Substitutions in a nanobody designed against Calditrichota nucleoside 2-deoxyribosyltransferase

Target sequence: MLDEAKKMPLAYLAGAMEHAPDRGAAWRAEMAAFLTHELGHRVFNPCVEELNILRPEERAQLSAWKRSDLPRFREAVRKLIHTDLNTLLNEVDYVVCLWDRHVLRGGGTHGELTMAHYHGIPVYLVAGMPIPEISSWILGCTTEVFTDFGELKAYLRERYR

Starting nanobody, numbered sequentially along the chain: QVQLVESGGGMVQPGGSLRLSCAASGFDVRENTLSWVRRAPGKGPEWVSVITNERGVTSYADSVEGRFTISRDNAKNTLYLQMNSLKPEDTALYYCARLPLTRFGLKTYWGQGTQVTVSS

Here is the predicted structure of the unmutated complex.
């Protein structure tokens, strides 16, 4: 019987990127700092991870390729999709999601929450818009819903004491 | 080699101000997400503030928002925490930290800390 080093929980930070004004960087940085410093958890922050997946040149070209070279665009974006989903499904212990109006313009977060729920991965959602206006499908994917990050942080402190 | 060295702590009366510094070496503060964390006597670590790498977007814990300001001086490779309207509950050992760049970076880099004591 061999012991293995215990790993701290890994959190996935889901929410709008492409259509959010700051790509959702501010709330993710705050949440990553909280999870790391107070709980000792590991974090998958897509805003940071993507910098290691795509080179600056690729990121600069995506908009042009989306318009004029769909095969090249698809090849680059698939690197992000495959990394994010493989991590979510094989390594992540729970999802933290900010659900605001910016997420409605994209599809990535919808897919991530659906895949997490279907695979039994807890989804902790912070409502950045009125809860009754959030899709029934998405609410059905959640484990817990919070009205702000303060409530979520308090919940996580208690759950991971 | 990555190093973080905090300074600027001390004793101050309630309502006073202090400015903490964190001198960084071995990496560029402008290219990293940096934070301030504090540990009050008998308490676990509490996140205080963060500044992001690229655009320098800042965020604060509710308990300090409006009173504390995180900033950096890229030329001096130094992170700062300006603390105003200090309260006794701000008494703690304050650390600066560099967050891991990826989930594989399990190590947060820390300084040795600088003591802030707020008392009459």
């Amino acid at each position: 019987m061999l012991d293995e080093a215990k790993k701290m929980p890994l959190a996935y930070l889901a929410g709008a990127m492409e259509h959010a004004p700051d790509r959702g960087a501010a709330w993710r940085a705050e949440m990553a700092a909280f999870l790391t410093h107070e709980l000792g958890h590991r974090v998958f922050n897509p805003c940071v991870e993507e910098l290691n997946i795509l080179r600056p040149e690729e990121r600069a070209q995506l908009s042009a390729w989306k318009r004029s070279d769909l095969p090249r665009f698809r090849e680059a974006v698939r690197k992000l999709i495959h990394t994010d989903l493989n991590t979510l499904l094989n390594e992540v212990d729970y999802v933290v999601c900010l659900w605001d109006r910016h997420v409605l313009r994209g599809g990535g977060t919808h897919g991530e929450l659906t895949m997490a729920h279907y695979h039994g991965i807890p989804v902790y959602l912070v409502a950045g818009m009125p809860i009754p206006e959030i899709s029934s499908w998405i609410l059905g994917c959640t484990t817990e819903v919070f009205t702000d990050f303060g409530e979520l942080k308090a919940y996580l402190r208690e759950r991971y004491r | 080699q990555v190093q973080l060295v905090e300074s600027g702590g001390g004793m101050v009366q309630p309502g006073g101000s202090l400015r903490l510094s964190c001198a960084a070496s071995g990496f560029d503060v402008r290219e990293n997400t940096l934070s301030w964390v504090r540990r009050a006597p008998g308490k676990g670590p509490e996140w205080v503030s963060v500044i992001t790498n690229e655009r320098g977007v800042t965020s604060y814990a509710d308990s300090v928002e409006g009173r504390f300001t995180i900033s950096r001086d890229n030329a001096k490779n130094t992170l700062y925490l300006q603390m105003n309207s200090l309260k006794p509950e701000d008494t703690a050992l304050y650390y600066c930290a560099r967050l891991p760049l990826t989930r594989f970076g399990l190590k947060t880099y820390w300084g040795q800390g600088t003591q802030v004591t707020v008392s009459s």

Nothing was measured in the laboratory; all structures and effects on binding were computed predictions.

1. L99I, in CDR3, was predicted to be tolerated, and the starting design remained the current lead. Leu99 had rested against Ala33, Thr36 and His37 on a target helix; isoleucine exchanged Thr36 for Ala32, while binder residues Val50, Ser59 and Leu106 lost some packing. Either aliphatic side chain appeared able to cover this patch.

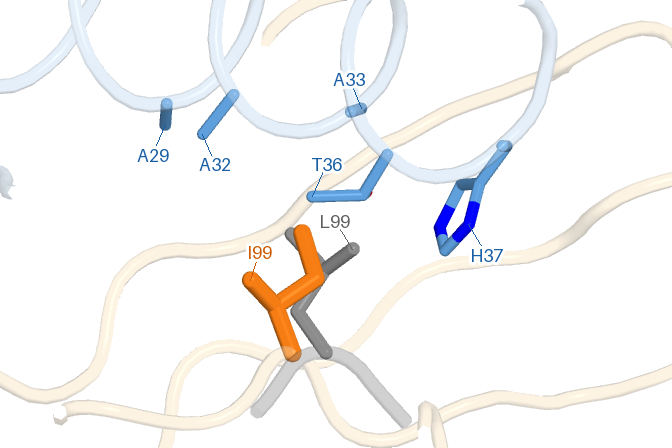
L99I near target Ala32, Ala33, Thr36 and His37, with the old side chain in gray, the new one in orange and target residues in blue. Here and below, any dashes link polar atoms that lie close in one sampled model; the text goes by what most predictions agree on, which may be fewer bonds.

2. R55Y+S59H, both in CDR2, was predicted to diminish binding and was dropped. Arg55 had only grazed target Pro21 and Asp22, whereas Ser59 had lain against target Glu30 and hydrogen-bonded to it. The variant could not be placed reliably on the target, and the effects of the two substitutions could not be separated.

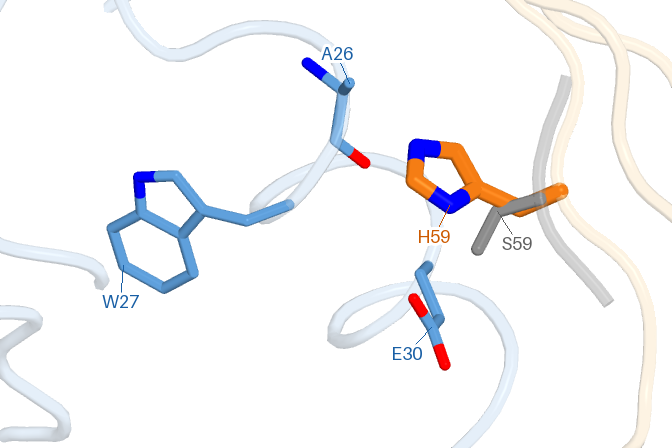
S59H with target Ala26, Trp27 and Glu30.

3. R103Y, in CDR3, was expected to give a much stronger binder and became the current lead. Arg103 had packed against target Leu10, Phe44 and Thr87, with a hydrogen bond to Thr87 and salt bridges to Glu49 and Glu91. Tyrosine kept that packing and a backbone hydrogen bond to Glu49, replacing the other interactions with packing and a hydrogen bond at Glu91. Binder Leu101 also gained a backbone hydrogen bond to target Asn52. An aromatic ring with a polar tip probably suited this partly hydrophobic, partly acidic site better than a positive charge did.

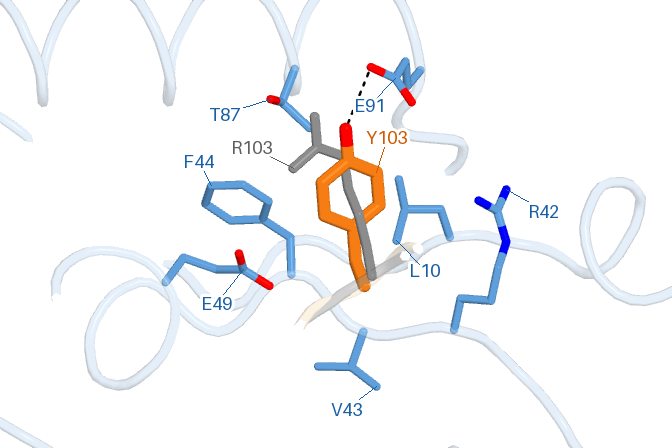
R103Y among target Leu10, Phe44, Glu49, Thr87 and Glu91.

4. L99S was predicted to be severely damaging and was not retained. Where leucine had covered target Ala33, Thr36 and His37, serine scarcely reached His37, and the bond from binder Leu101 to target Asn52 disappeared. Given the tolerance of isoleucine, this suggested that position 99 needed nonpolar bulk.

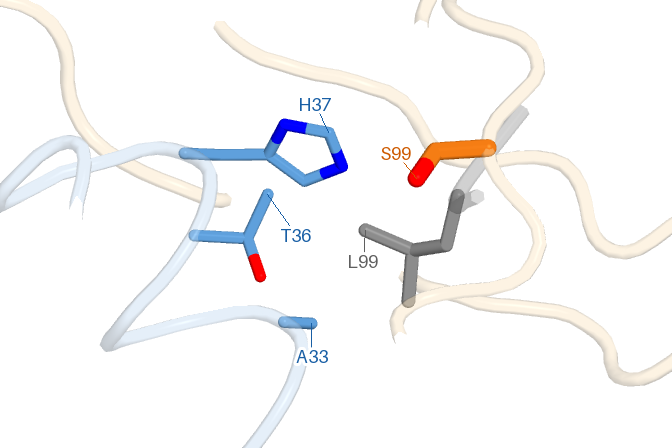
L99S beside target Ala33, Thr36 and His37.

5. T102V, in CDR3, left predicted binding about the same, so threonine was kept. Thr102 had hydrogen-bonded to target Glu49; valine, lacking the hydroxyl, made a backbone bond there and settled against target Leu10, Val43 and Phe44. Binder Trp47, Leu99 and Leu101 gained packing, but Tyr103 lost contact with target Leu10 and Phe44, and Leu101 lost its bond to target Asn52. The gains and losses may have cancelled.

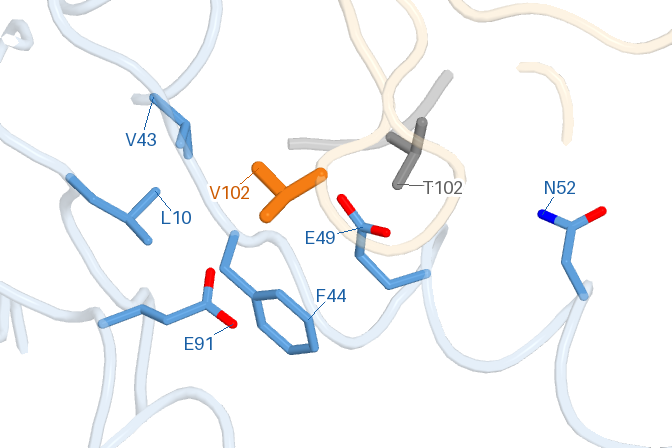
T102V with target Leu10, Val43, Phe44, Glu49 and Asn52.

6. S35H+Y103R, in CDR1 and CDR3, was expected to yield a far weaker binder and was set aside. No dependable pose emerged. The pair undid the favorable tyrosine substitution and replaced Ser35, which had hydrogen-bonded to target His37. Because the starting design had formed a defined interface with Arg103, the larger histidine at position 35 probably added a penalty of its own.

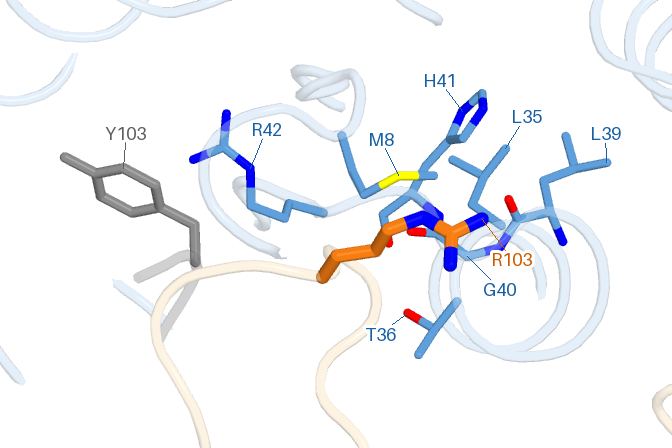
Y103R, with the variant superimposed on the earlier design's pose, near target Met8, Leu35, Thr36, Leu39, His41 and Arg42.

7. Y103K was predicted to diminish binding sharply, and Tyr103 stayed. Tyrosine had contacted target Leu10, Phe44, Thr87 and Glu91, but the lysine variant had no well-defined binding mode. Positive charge near the target's glutamates was apparently insufficient, perhaps because lysine lacks the flat packing surface that tyrosine and arginine share.

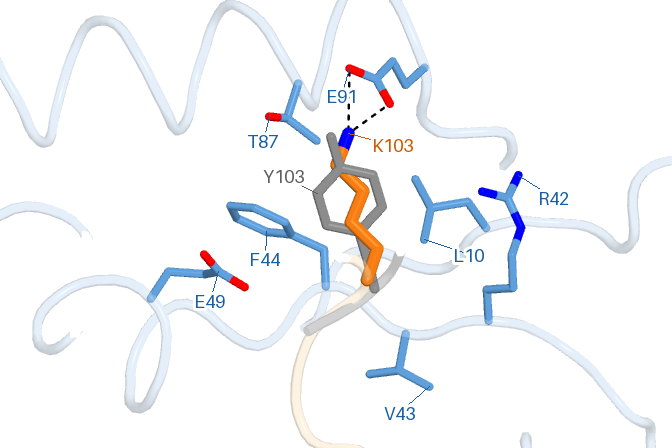
Y103K among target Leu10, Phe44, Glu49, Thr87 and Glu91.

8. V50S+A97S, in CDR2 and CDR3, was predicted to be highly damaging and was discarded. Val50 had sat on target Ala29 and Ala33, while Ala97 had only brushed target His37. The variant's placement was uncertain. Putting a hydroxyl against the nonpolar alanine patch was a plausible cause, although neither substitution was examined alone.

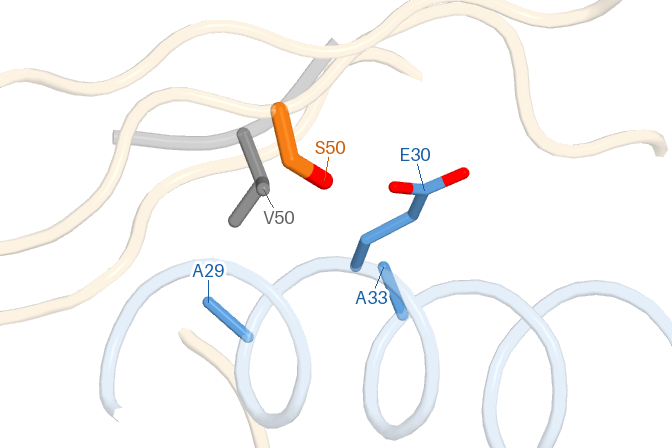
V50S opposite target Ala29, Glu30 and Ala33.

9. S59K was predicted to be roughly neutral, leaving the current lead in place. Lysine gave up serine's hydrogen bond to target Glu30 and lay along target Ala26 and Glu30 without forming a salt bridge. The hydrogen bond therefore seemed replaceable, at least when extra packing was available.

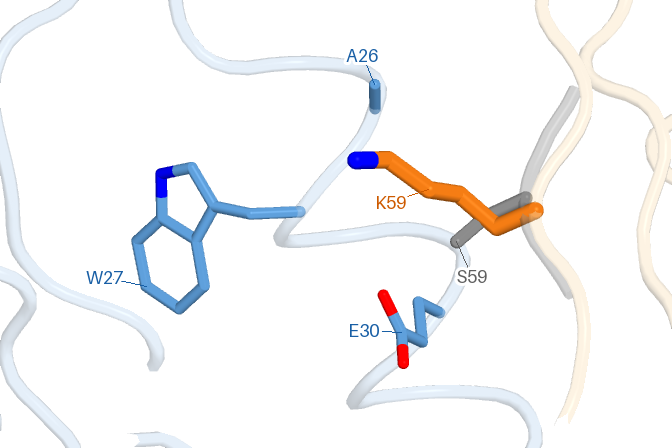
S59K beside target Ala26, Trp27 and Glu30.

10. The Y103F design was expected to be a much weaker binder and was not carried forward. Phenylalanine retained the ring but lacked the hydroxyl that had bonded to target Glu91, and no reliable complex was obtained. Together with the arginine and lysine variants, this implied that the site favored a side chain both planar and able to donate a hydrogen bond.

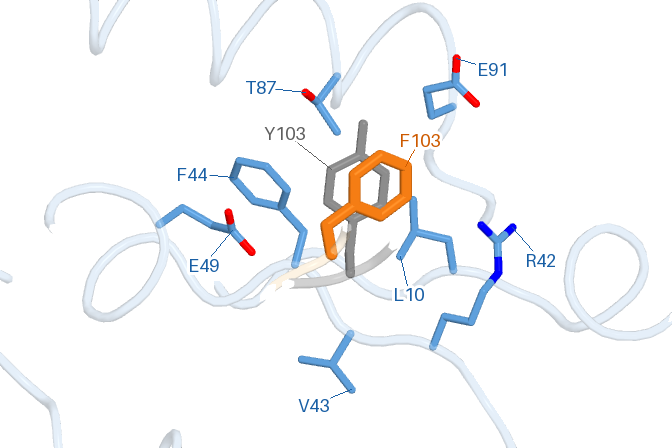
Y103F among target Leu10, Phe44, Glu49, Thr87 and Glu91.

11. T33Y, in CDR1, was predicted to boost binding and joined R103Y in the current lead. Threonine had made no persistent contact with the target, whereas tyrosine reached target Ala29 and Val48. The larger side chain presumably buried nonpolar surface that had been out of reach, and it cost no contacts elsewhere.

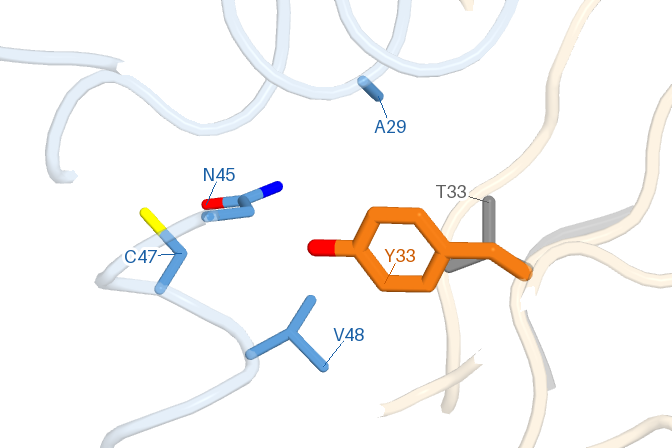
T33Y with target Ala29, Asn45, Cys47 and Val48.

12. P100A, in CDR3, was predicted to diminish binding greatly, so proline was retained. Pro100 had no stable contact with the target and the variant adopted no convincing pose, so contacts did not explain the result. Proline's restricted backbone may have held the loop in the shape that presented binder Leu99 and Tyr103.

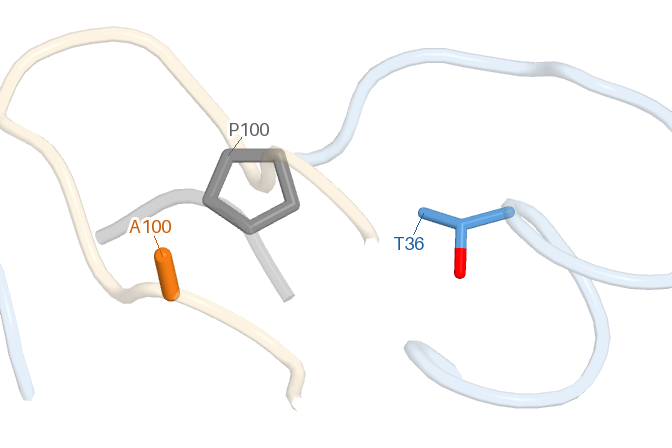
P100A near target Thr36.

13. G105R, in CDR3, was predicted to be tolerated but did not displace the current lead. Neither glycine nor arginine engaged the target consistently. The neighboring Leu106 came to rest against target Arg42, without an appreciable predicted benefit.

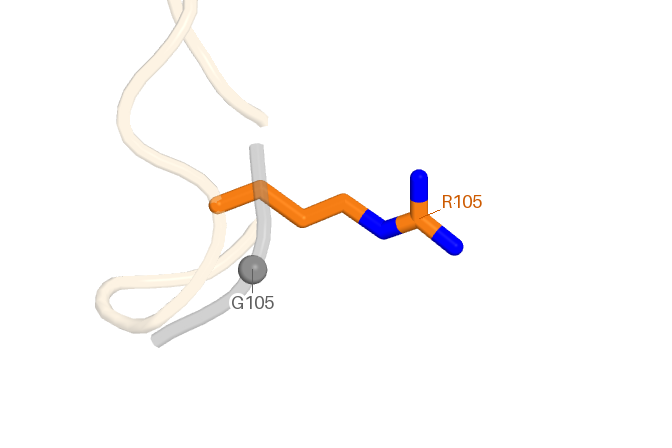
G105R, with no target residue close enough to be drawn.

14. V50N+S59R, both in CDR2, was expected to produce a far weaker binder and was rejected. Val50 had covered target Ala29 and Ala33, and Ser59 had bonded to target Glu30; the variant could not be positioned with confidence. Since position 59 had accepted lysine and the V50S-containing design had also fared poorly, a polar residue at position 50 was the likelier cause, though it was not isolated.

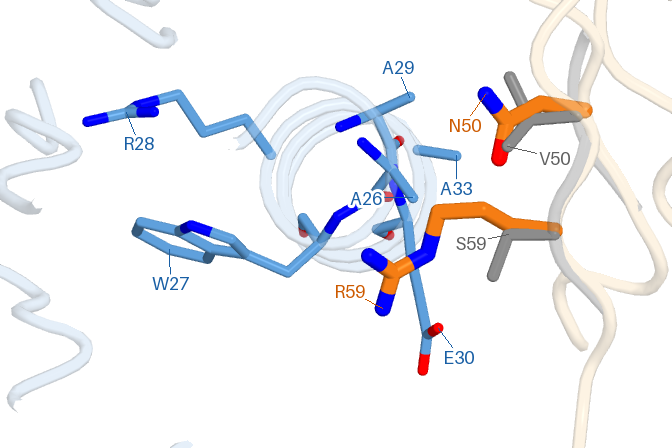
V50N+S59R, with the variant superimposed on the earlier design's pose, near target Ala26, Ala29, Glu30 and Ala33.

15. G105R+L106P, both in CDR3, was predicted to be advantageous and became the current lead. Position 105 still made no lasting contact, but Pro106 packed against target Arg42, which Leu106 had not steadily touched in the preceding lead. G105R alone had been neutral, pointing to proline, either by itself or together with arginine. Because leucine had also reached Arg42 in that neutral design, the benefit may have come from a stiffer loop more than from the contact itself.

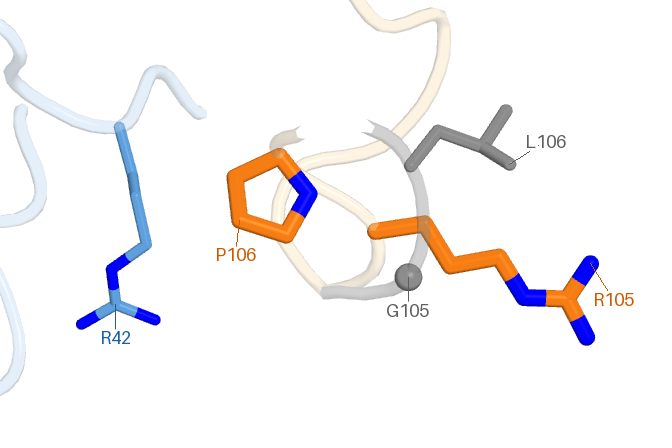
G105R+L106P near target Arg42, with the old binder superimposed on the new pose.

The best design overall carried T33Y+R103Y+G105R+L106P. Its interface was modelled with confidence, and it was expected to be a much stronger binder than the starting nanobody.

Final sequence: QVQLVESGGGMVQPGGSLRLSCAASGFDVRENYLSWVRRAPGKGPEWVSVITNERGVTSYADSVEGRFTISRDNAKNTLYLQMNSLKPEDTALYYCARLPLTYFRPKTYWGQGTQVTVSS

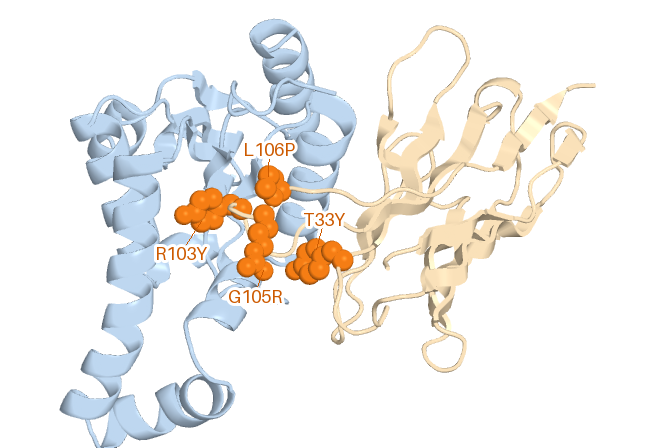
The whole final complex, with the target in pale blue, the binder in pale orange and side chains that differ from the start as orange spheres.

Taken together, the predictions favored a binder that covered the target helix from Ala26 to Glu38 with largely nonpolar side chains. Binder Val50 and Leu99 lay on its alanine-rich face, with isoleucine an acceptable alternative at 99, and Tyr33 extended the coverage to target Val48. Framework residues Val37, Trp47 and Trp110, which were never varied, surrounded target His37, while the binder's small Ser35 hydrogen-bonded to it. At the site formed by target Leu10, Phe44, Thr87 and Glu91, the predictions strongly preferred tyrosine at binder position 103, apparently for both its ring and its hydroxyl. They also favored proline at binder position 100 and, alongside Arg105, at 106, probably to shape CDR3.

Binder positions 59, 102 and 105 each accepted a chemically different residue with little predicted effect. The predictions disfavored lysine or phenylalanine at 103, serine at 99 and alanine at 100. On the less direct evidence of paired substitutions, they also argued against polar side chains at 50 and histidine at 35.